# Mutating a minibinder against the toxin RelE4

The starting design is a helical, 84-residue minibinder set against RelE4, a toxin from Phyllobacteriaceae.

Target sequence: MRLRYTLPALADLEGILDHIAAESPSAAKKVAKRIKVITELLQRHPEVGRLTDEDGIRRINTRPYPYLIFYEHGGDEVVIHAVRHGARDPADMQGYGGS

Starting binder: FREAYRGQSDEAMRRALKRLRRKALELLKKHGGSLTEEELEADEDDEDEDDMLSFAKAVFSLSRFIARGIGFPNLEKEVLRDLQ

Predicted starting complex, target first:
């Protein structure tokens, strides 16, 4: 499938990497490489992420790193919508019916 | 999320990727990195390499990957020409 980014998602990625690089360029390199690997996986297996409560939006973590990639797929595309810090991970779901 | 993508043009994304690529190239130049095609494609664990240089190469590689995925193969060629 084709991999597409939204402009907000690209800004998220740039901001995260810049923030990490200010403290550790080596860590920022590793995170950048991990995001590439995960998004390559999504091109082949877009269904591996978990559905969120927003219609059609899935999320996948970047273990061992604390970032989540929010995306959707359809029409032979995978679209990356956001890259967010997972400190909001369980709280974002806030105990809805899947508990 | 989805609403930002709905109004997005390919040209705006191309410009954003060019900006990210330029940023990586400026970091490479600032930190004395080689810009050869061979070195930019190297899968690195070089302990002697400056950490900022290593990061800049990773950002460059990521920008090429994104450009290829969205169908901008000319951006890869433009990068190679810019390295001249």
């Amino acid at each position: 499938m084709r991999l597409r980014y939204t402009l907000p998602a690209l800004a998220d990625l740039e901001g995260i990497l810049d923030h990490i690089a200010a403290e550790s360029p080596s860590a920022a390199k590793k995170v950048a490489k991990r995001i590439k690997v995960i998004t390559e996986l999504l091109q082949r297996h877009p269904e591996v992420g978990r559905l969120t409560d927003e219609d059609g939006i899935r999320r996948i973590n970047t273990r061992p790193y604390p970032y989540l990639i929010f995306y959707e797929h359809g029409g032979d595309e995978v679209v990356i919508h956001a890259v967010r810090h997972g400190a909001r991970d369980p709280a974002d779901m806030q105990g809805y019916g899947g508990s | 999320f989805r609403e930002a993508y709905r109004g997005q043009s390919d040209e705006a994304m191309r410009r954003a990727l060019k900006r990210l690529r330029r940023k990586a190239l400026e970091l490479l130049k600032k930190h004395g990195g080689s810009l050869t095609e061979e070195e930019l494609e190297a899968d690195e664990d070089d302990e002697d390499e400056d950490d900022m240089l290593s990061f800049a190469k990773a950002v460059f590689s990521l920008s090429r990957f994104i450009a290829r995925g969205i169908g901008f193969p000319n951006l890869e060629k433009e990068v190679l020409r810019d390295l001249q």

The binder's first helix lies against the target's strands, its second runs past target Leu10 and Glu14, and its fourth covers a helical face that mixes hydrophobic residues with lysines. All structures and binding outcomes here are computational estimates, and none has been measured. Mutations are always in the binder, and each design modifies the baseline, the best design so far.

## Ser61 to Asp and Phe65 to Asp

Ser61 hydrogen-bonds to target Lys36, while Phe65 rests against target Leu3, Lys36 and Glu40. By the model's reckoning, this variant binds about as well as the baseline, which is kept. Both aspartates form salt bridges with target Lys36, a gain perhaps offset by lost aromatic packing and Asp65's proximity to target Glu40.

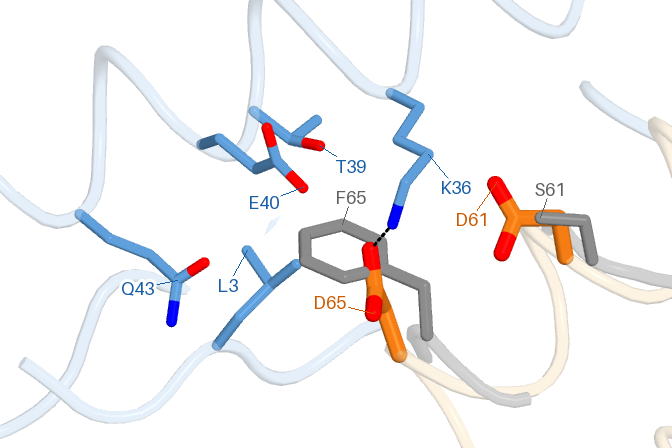
Ser61 to Asp and Phe65 to Asp near target Lys36 and Glu40, with old side chains gray, new ones orange and target residues blue. In every panel, a dashed line is a polar contact in that particular model; a bond that most other predictions lack is treated as absent in the text.

## Asp10 to Ser and Ser54 to Phe

Asp10 pairs with target Arg4, and Ser54 grazes target Lys29. These mutations are predicted to weaken the interaction greatly. The binder cannot be placed reliably, so a lost charge pair and crowding by the ring are only possible causes.

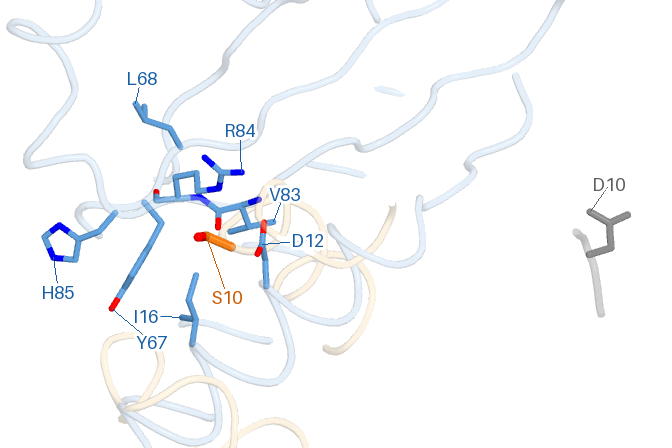
Asp10 to Ser, overlaid on the baseline pose, with target Asp12, Tyr67 and Arg84.

## Arg2 to Phe and Phe55 to Glu

Arg2 engages target Glu72 and the backbone of target Asp55, while Phe55 nestles among target Leu17, Ala21, Pro25, Ala28 and Lys29. Computed binding comes out weaker than the baseline's. The pose is uncertain, but a carboxylate should suit that largely nonpolar patch poorly, and phenylalanine cannot replace a salt bridge.

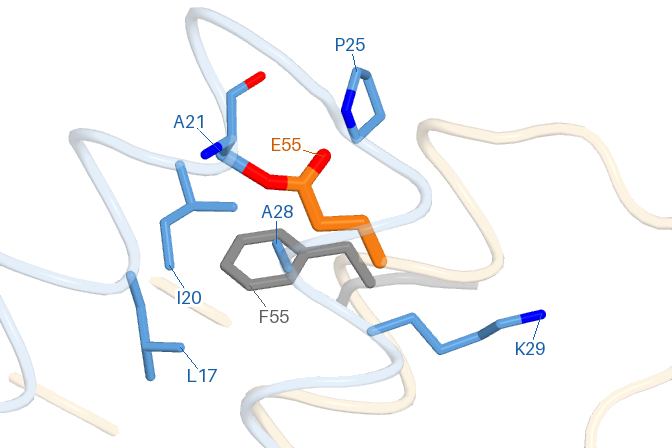
Phe55 to Glu beside target Leu17, Ala21 and Pro25.

## Leu20 to Lys and Phe65 to Ala

Leu20 leans on target Glu14, and Phe65 spans target Leu3, Lys36 and Glu40. What these mutations do, in the model, is reduce binding sharply. No dependable structure emerges, though alanine plausibly gives up the ring's packing without offering a salt bridge as aspartate does.

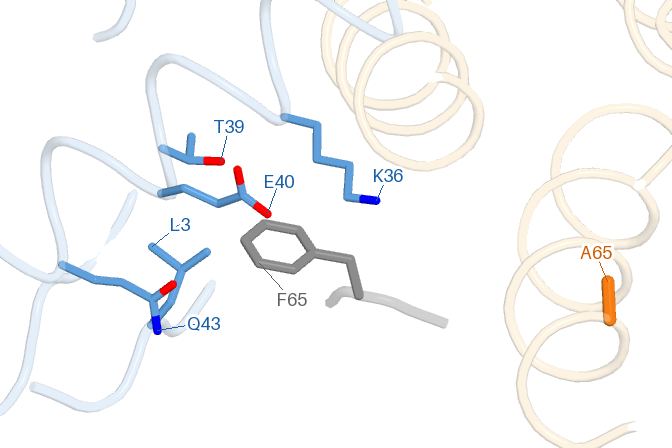
Phe65 to Ala, overlaid on the baseline pose, near target Leu3, Lys36 and Glu40.

## Asp43 to Phe and Ser61 to Ala

Asp43, in a loop, just reaches target Lys33, and Ser61 hydrogen-bonds to target Lys36. On this prediction, the pair would make binding weaker. The new contacts are unresolved, but both mutations remove polar partners for the target's lysines, which may account for the loss.

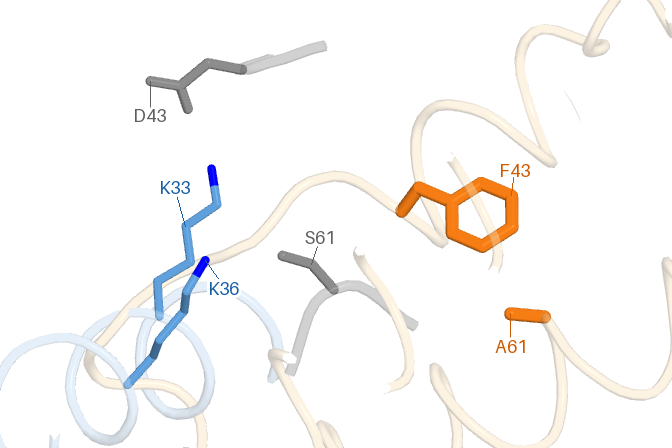
Asp43 to Phe and Ser61 to Ala, overlaid on the baseline pose, with target Lys33 and Lys36.

## Leu20 to Arg and Phe55 to Leu

Leu20 meets target Glu14, and Phe55 fills the patch around target Ala21 and Pro25. With these mutations, the modelled interaction is severely undermined, leaving the pose in doubt. Leucine may be too small to replace the ring, although the arginine could also be responsible.

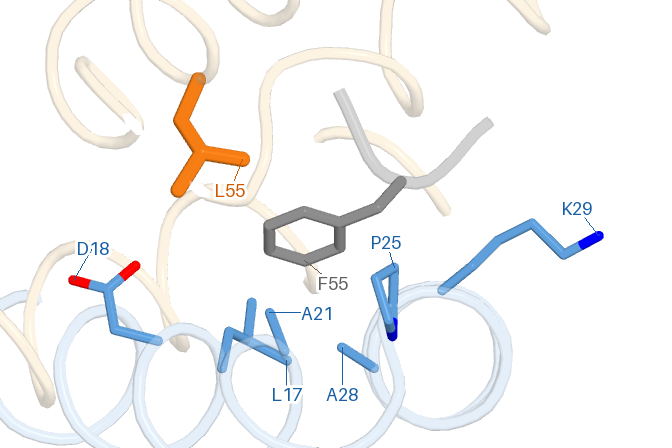
Phe55 to Leu, overlaid on the baseline pose, among target Leu17, Ala21 and Pro25.

## Gln8 to Phe and Leu20 to Gln

Gln8 hydrogen-bonds to the backbone of target Tyr5 and Leu7, while Leu20 contacts target Glu14. The model rates this variant a weaker binder than the baseline. Its placement is unreliable, but phenylalanine's side chain cannot make glutamine's hydrogen bonds, a likely cost.

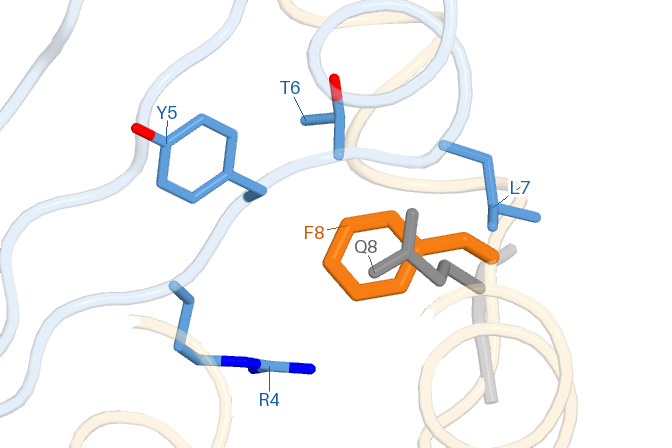
Gln8 to Phe beside target Tyr5, Thr6 and Leu7.

## Ala12 to Phe and Phe55 to Ser

Ala12 brushes target Leu7, and Phe55 sits between target Leu17 and Lys29. The predicted effect is a much weaker interaction, with no trustworthy pose. Every replacement of Phe55 has accompanied a loss, suggesting that the ring matters, though each comes with a second mutation.

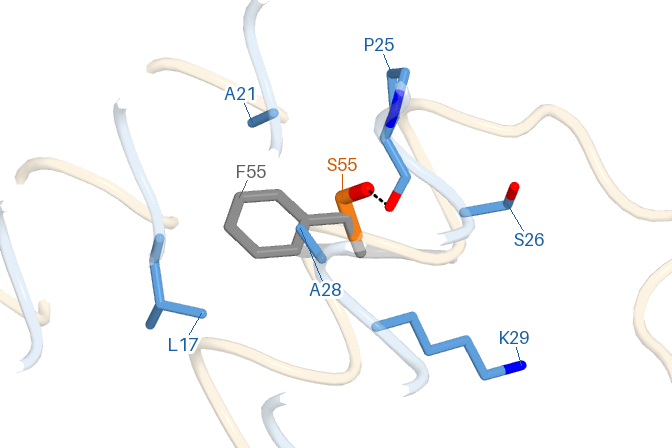
Phe55 to Ser facing target Leu17, Pro25 and Lys29.

## Phe65 to Asp and Ile70 to Ser

Phe65 covers target Leu3, Lys36 and Glu40, and Ile70 lies against target Arg4. Predicted binding comes out stronger, and both mutations enter the baseline. Asp65 forms a salt bridge with target Lys36 despite nearby target Glu40, Ser70 skims target Leu3 and Arg4, and binder Ser54 settles against target Lys29. Polar residues may suit this charged area, but Asp65 brings no net gain alongside Asp61, so its salt bridge is an incomplete explanation.

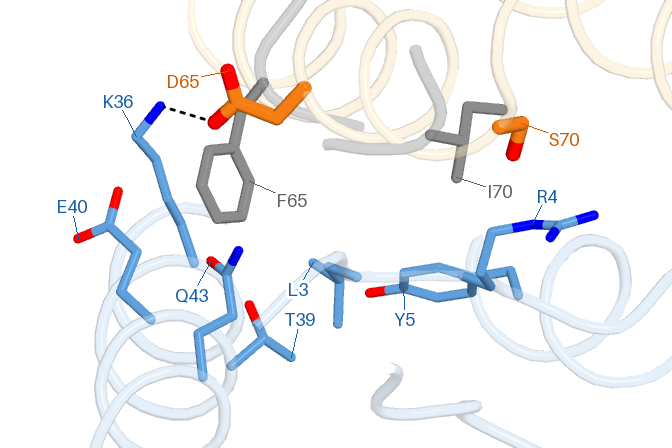
Phe65 to Asp and Ile70 to Ser near target Leu3, Arg4, Lys36 and Glu40.

## Lys23 to Ala and Val59 to Glu

Lys23 bridges target Glu14 and Asp18, while Val59 lightly contacts target Leu17. What this pair does is cut computed binding steeply. The geometry is uncertain, but removing a positive charge and adding a negative one near these target acids probably turns attraction into repulsion.

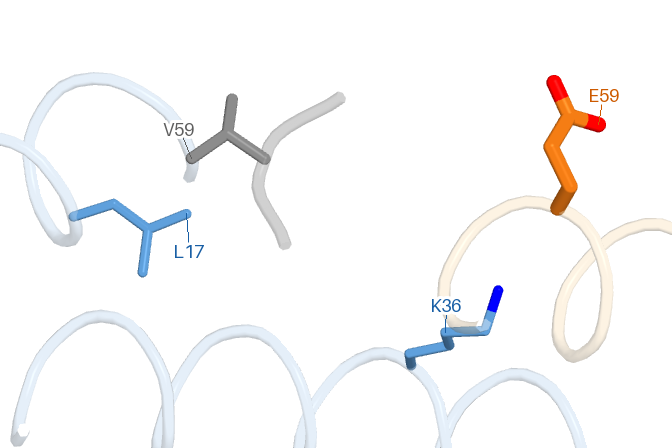
Val59 to Glu, overlaid on the baseline pose, with target Leu17 and Lys36.

## Val59 to Arg and Gly69 to Asn

Val59 has only marginal contact with target Leu17, as does Gly69 with target Arg2, Leu3 and Arg4. On this prediction, the mutations would make binding stronger, and both are carried forward. Arg59 forms salt bridges with target Glu14 and Asp18, while binder Lys23 loses its bridge to the former. Asn69 makes a backbone-to-backbone hydrogen bond with target Leu3 and also hydrogen-bonds to target Gln43. Either the matched charges or the anchored helix end could supply the gain.

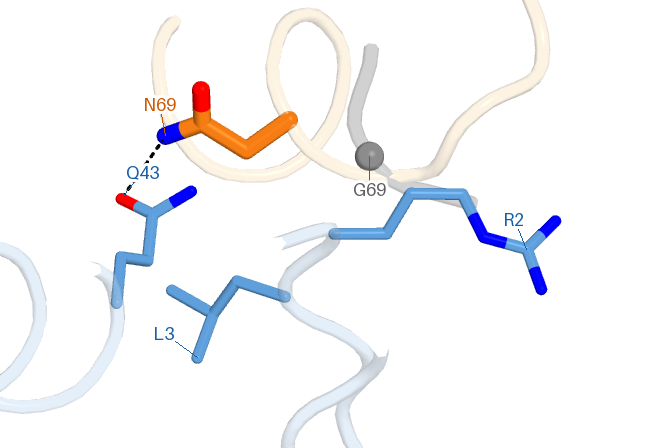
Gly69 to Asn beside target Arg2, Leu3 and Gln43.

## Ala12 to Glu and Leu62 to Ile

Ala12 now rests on target Leu7, and Leu62 on target Leu13 and Lys36. These mutations undermine the predicted interaction. Both new residues keep those contacts, and Ile62 adds target Ile35, but binder Asn69 and Ser70 lose backbone hydrogen bonds to target Leu3 and Arg4. Isoleucine branches closer to the backbone and may shift the helix.

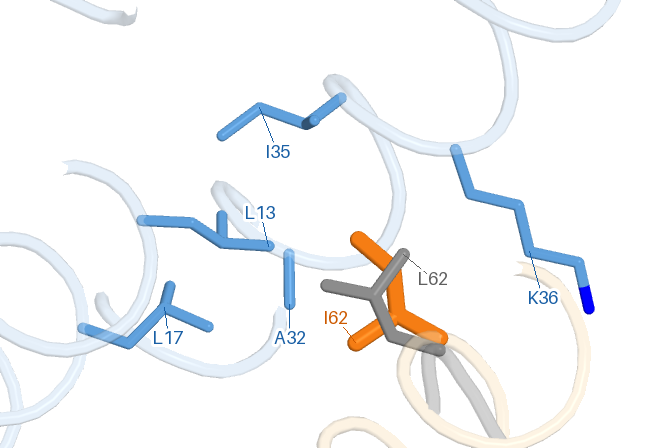
Leu62 to Ile among target Leu13, Ile35 and Lys36.

## Leu17 to Arg and Ala58 to Asp

Binder Leu17 touches target Leu10, and Ala58 tucks against target Lys29 and Lys33. By the model's reckoning, this variant is a far weaker binder, and its pose is unsettled. Charged groups may fit these close contacts poorly, even with opposite charges near position 58.

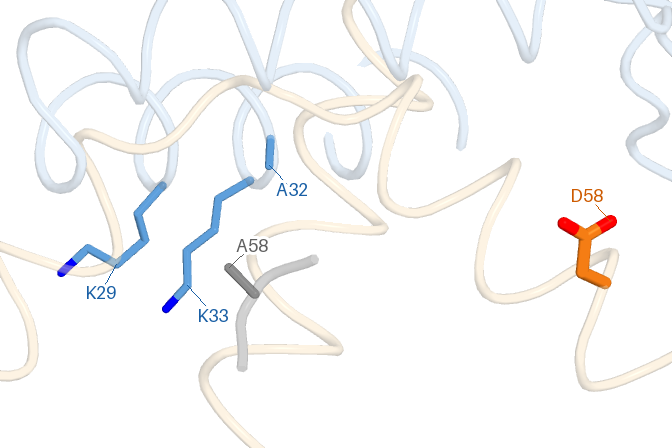
Ala58 to Asp, overlaid on the baseline pose, near target Lys29, Ala32 and Lys33.

## Phe1 to Asn and Ser63 to Ile

Phe1 lies on a patch including target Ile57, Phe70 and His81, whereas Ser63 has no lasting target contact. The pair is predicted to strengthen the interaction and joins the baseline. Asn1 only grazes target Thr6 and His81, and Ile63 finds no consistent partner, so their contacts do not explain the gain. The effect may be indirect: binder Lys23 regains its salt bridge with target Glu14, and binder Asp43 forms one with target Lys33.

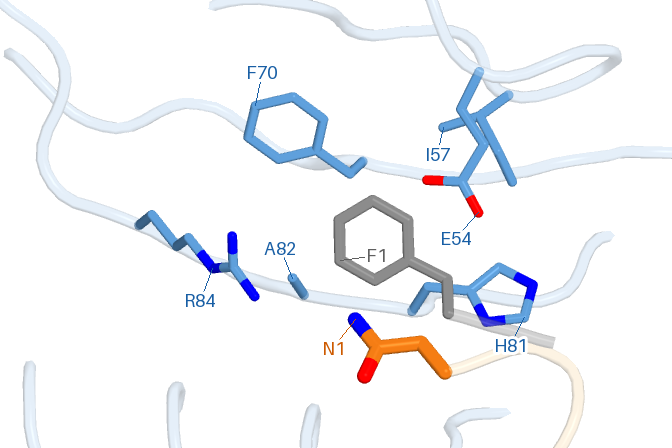
Phe1 to Asn with target Ile57, Phe70 and His81.

## Leu62 to Ile and Leu80 to Ile

Leu62 fits against target Leu13, Ala32 and Lys36, while Leu80 makes no regular target contact. Modelled binding comes out far weaker than the baseline's. Ile62 touches target Leu13 and Ile35, and binder Asn69 loses its hydrogen bonds to target Leu3 and Gln43. The repeated disturbance points toward Ile62, although Ile80 might affect the binder's fold.

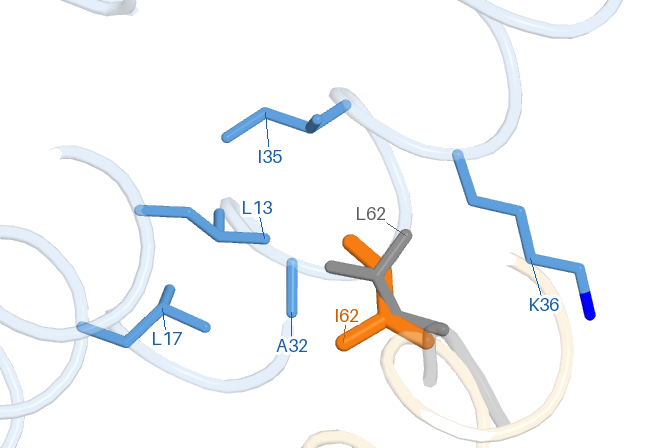
Leu62 to Ile beside target Leu13, Ala32, Ile35 and Lys36.

## Glu3 to Arg and Ala12 to Glu

Glu3 lacks a stable target partner, and Ala12 sits at the edge of target Leu7. These mutations leave predicted binding essentially as it was, so the baseline stands. Arg3 gains no firm contact, Glu12 meets target Leu7, and binder Asp43 loses a salt bridge with target Lys36. Glu12 appears tolerated, further implicating its earlier companion, Ile62.

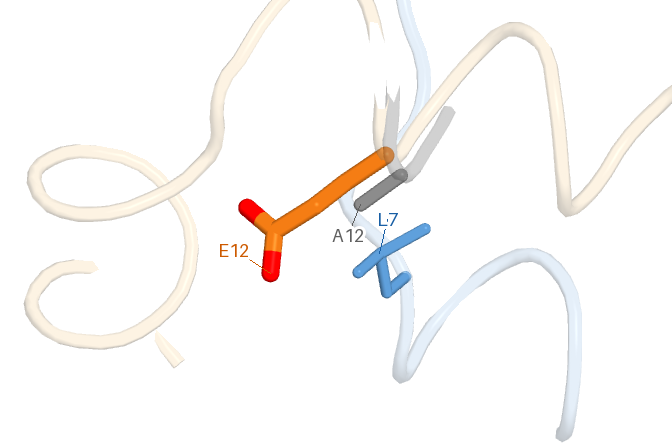
Ala12 to Glu next to target Leu7.

## The final design and what the target wants

The best design carries Phe1 to Asn, Val59 to Arg, Ser63 to Ile, Phe65 to Asp, Gly69 to Asn and Ile70 to Ser. Its interface is modelled with confidence, and it is predicted to bind far better than the start.

Final binder: NREAYRGQSDEAMRRALKRLRRKALELLKKHGGSLTEEELEADEDDEDEDDMLSFAKARFSLIRDIARNSGFPNLEKEVLRDLQ

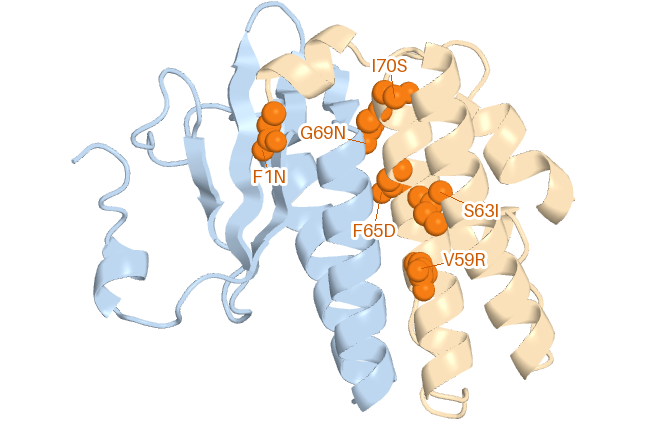
The final complex, with the target pale blue, the binder pale orange and mutated side chains as orange spheres.

The predictions favor a hydrophobic center on the binder's fourth helix: aromatic Phe55 in the patch around target Ala21, small Ala58, and Leu62 against target Leu13. Around it they favor complementary charges, with binder Lys23 and Arg59 facing target Glu14 and Asp18, and binder Asp43, Asp45 and Asp65 facing target Lys29, Lys33 and Lys36. Binder Arg2, Gln8, Asn69 and Ser70 secure the edges through hydrogen bonds.

Because the mutations come in pairs, advice on any one position is an inference. With that limit, the predictions argue against replacing Phe55, putting isoleucine at position 62, charging binder positions 17 and 58, placing an acid at position 59, or stripping polar partners from the target's charged residues.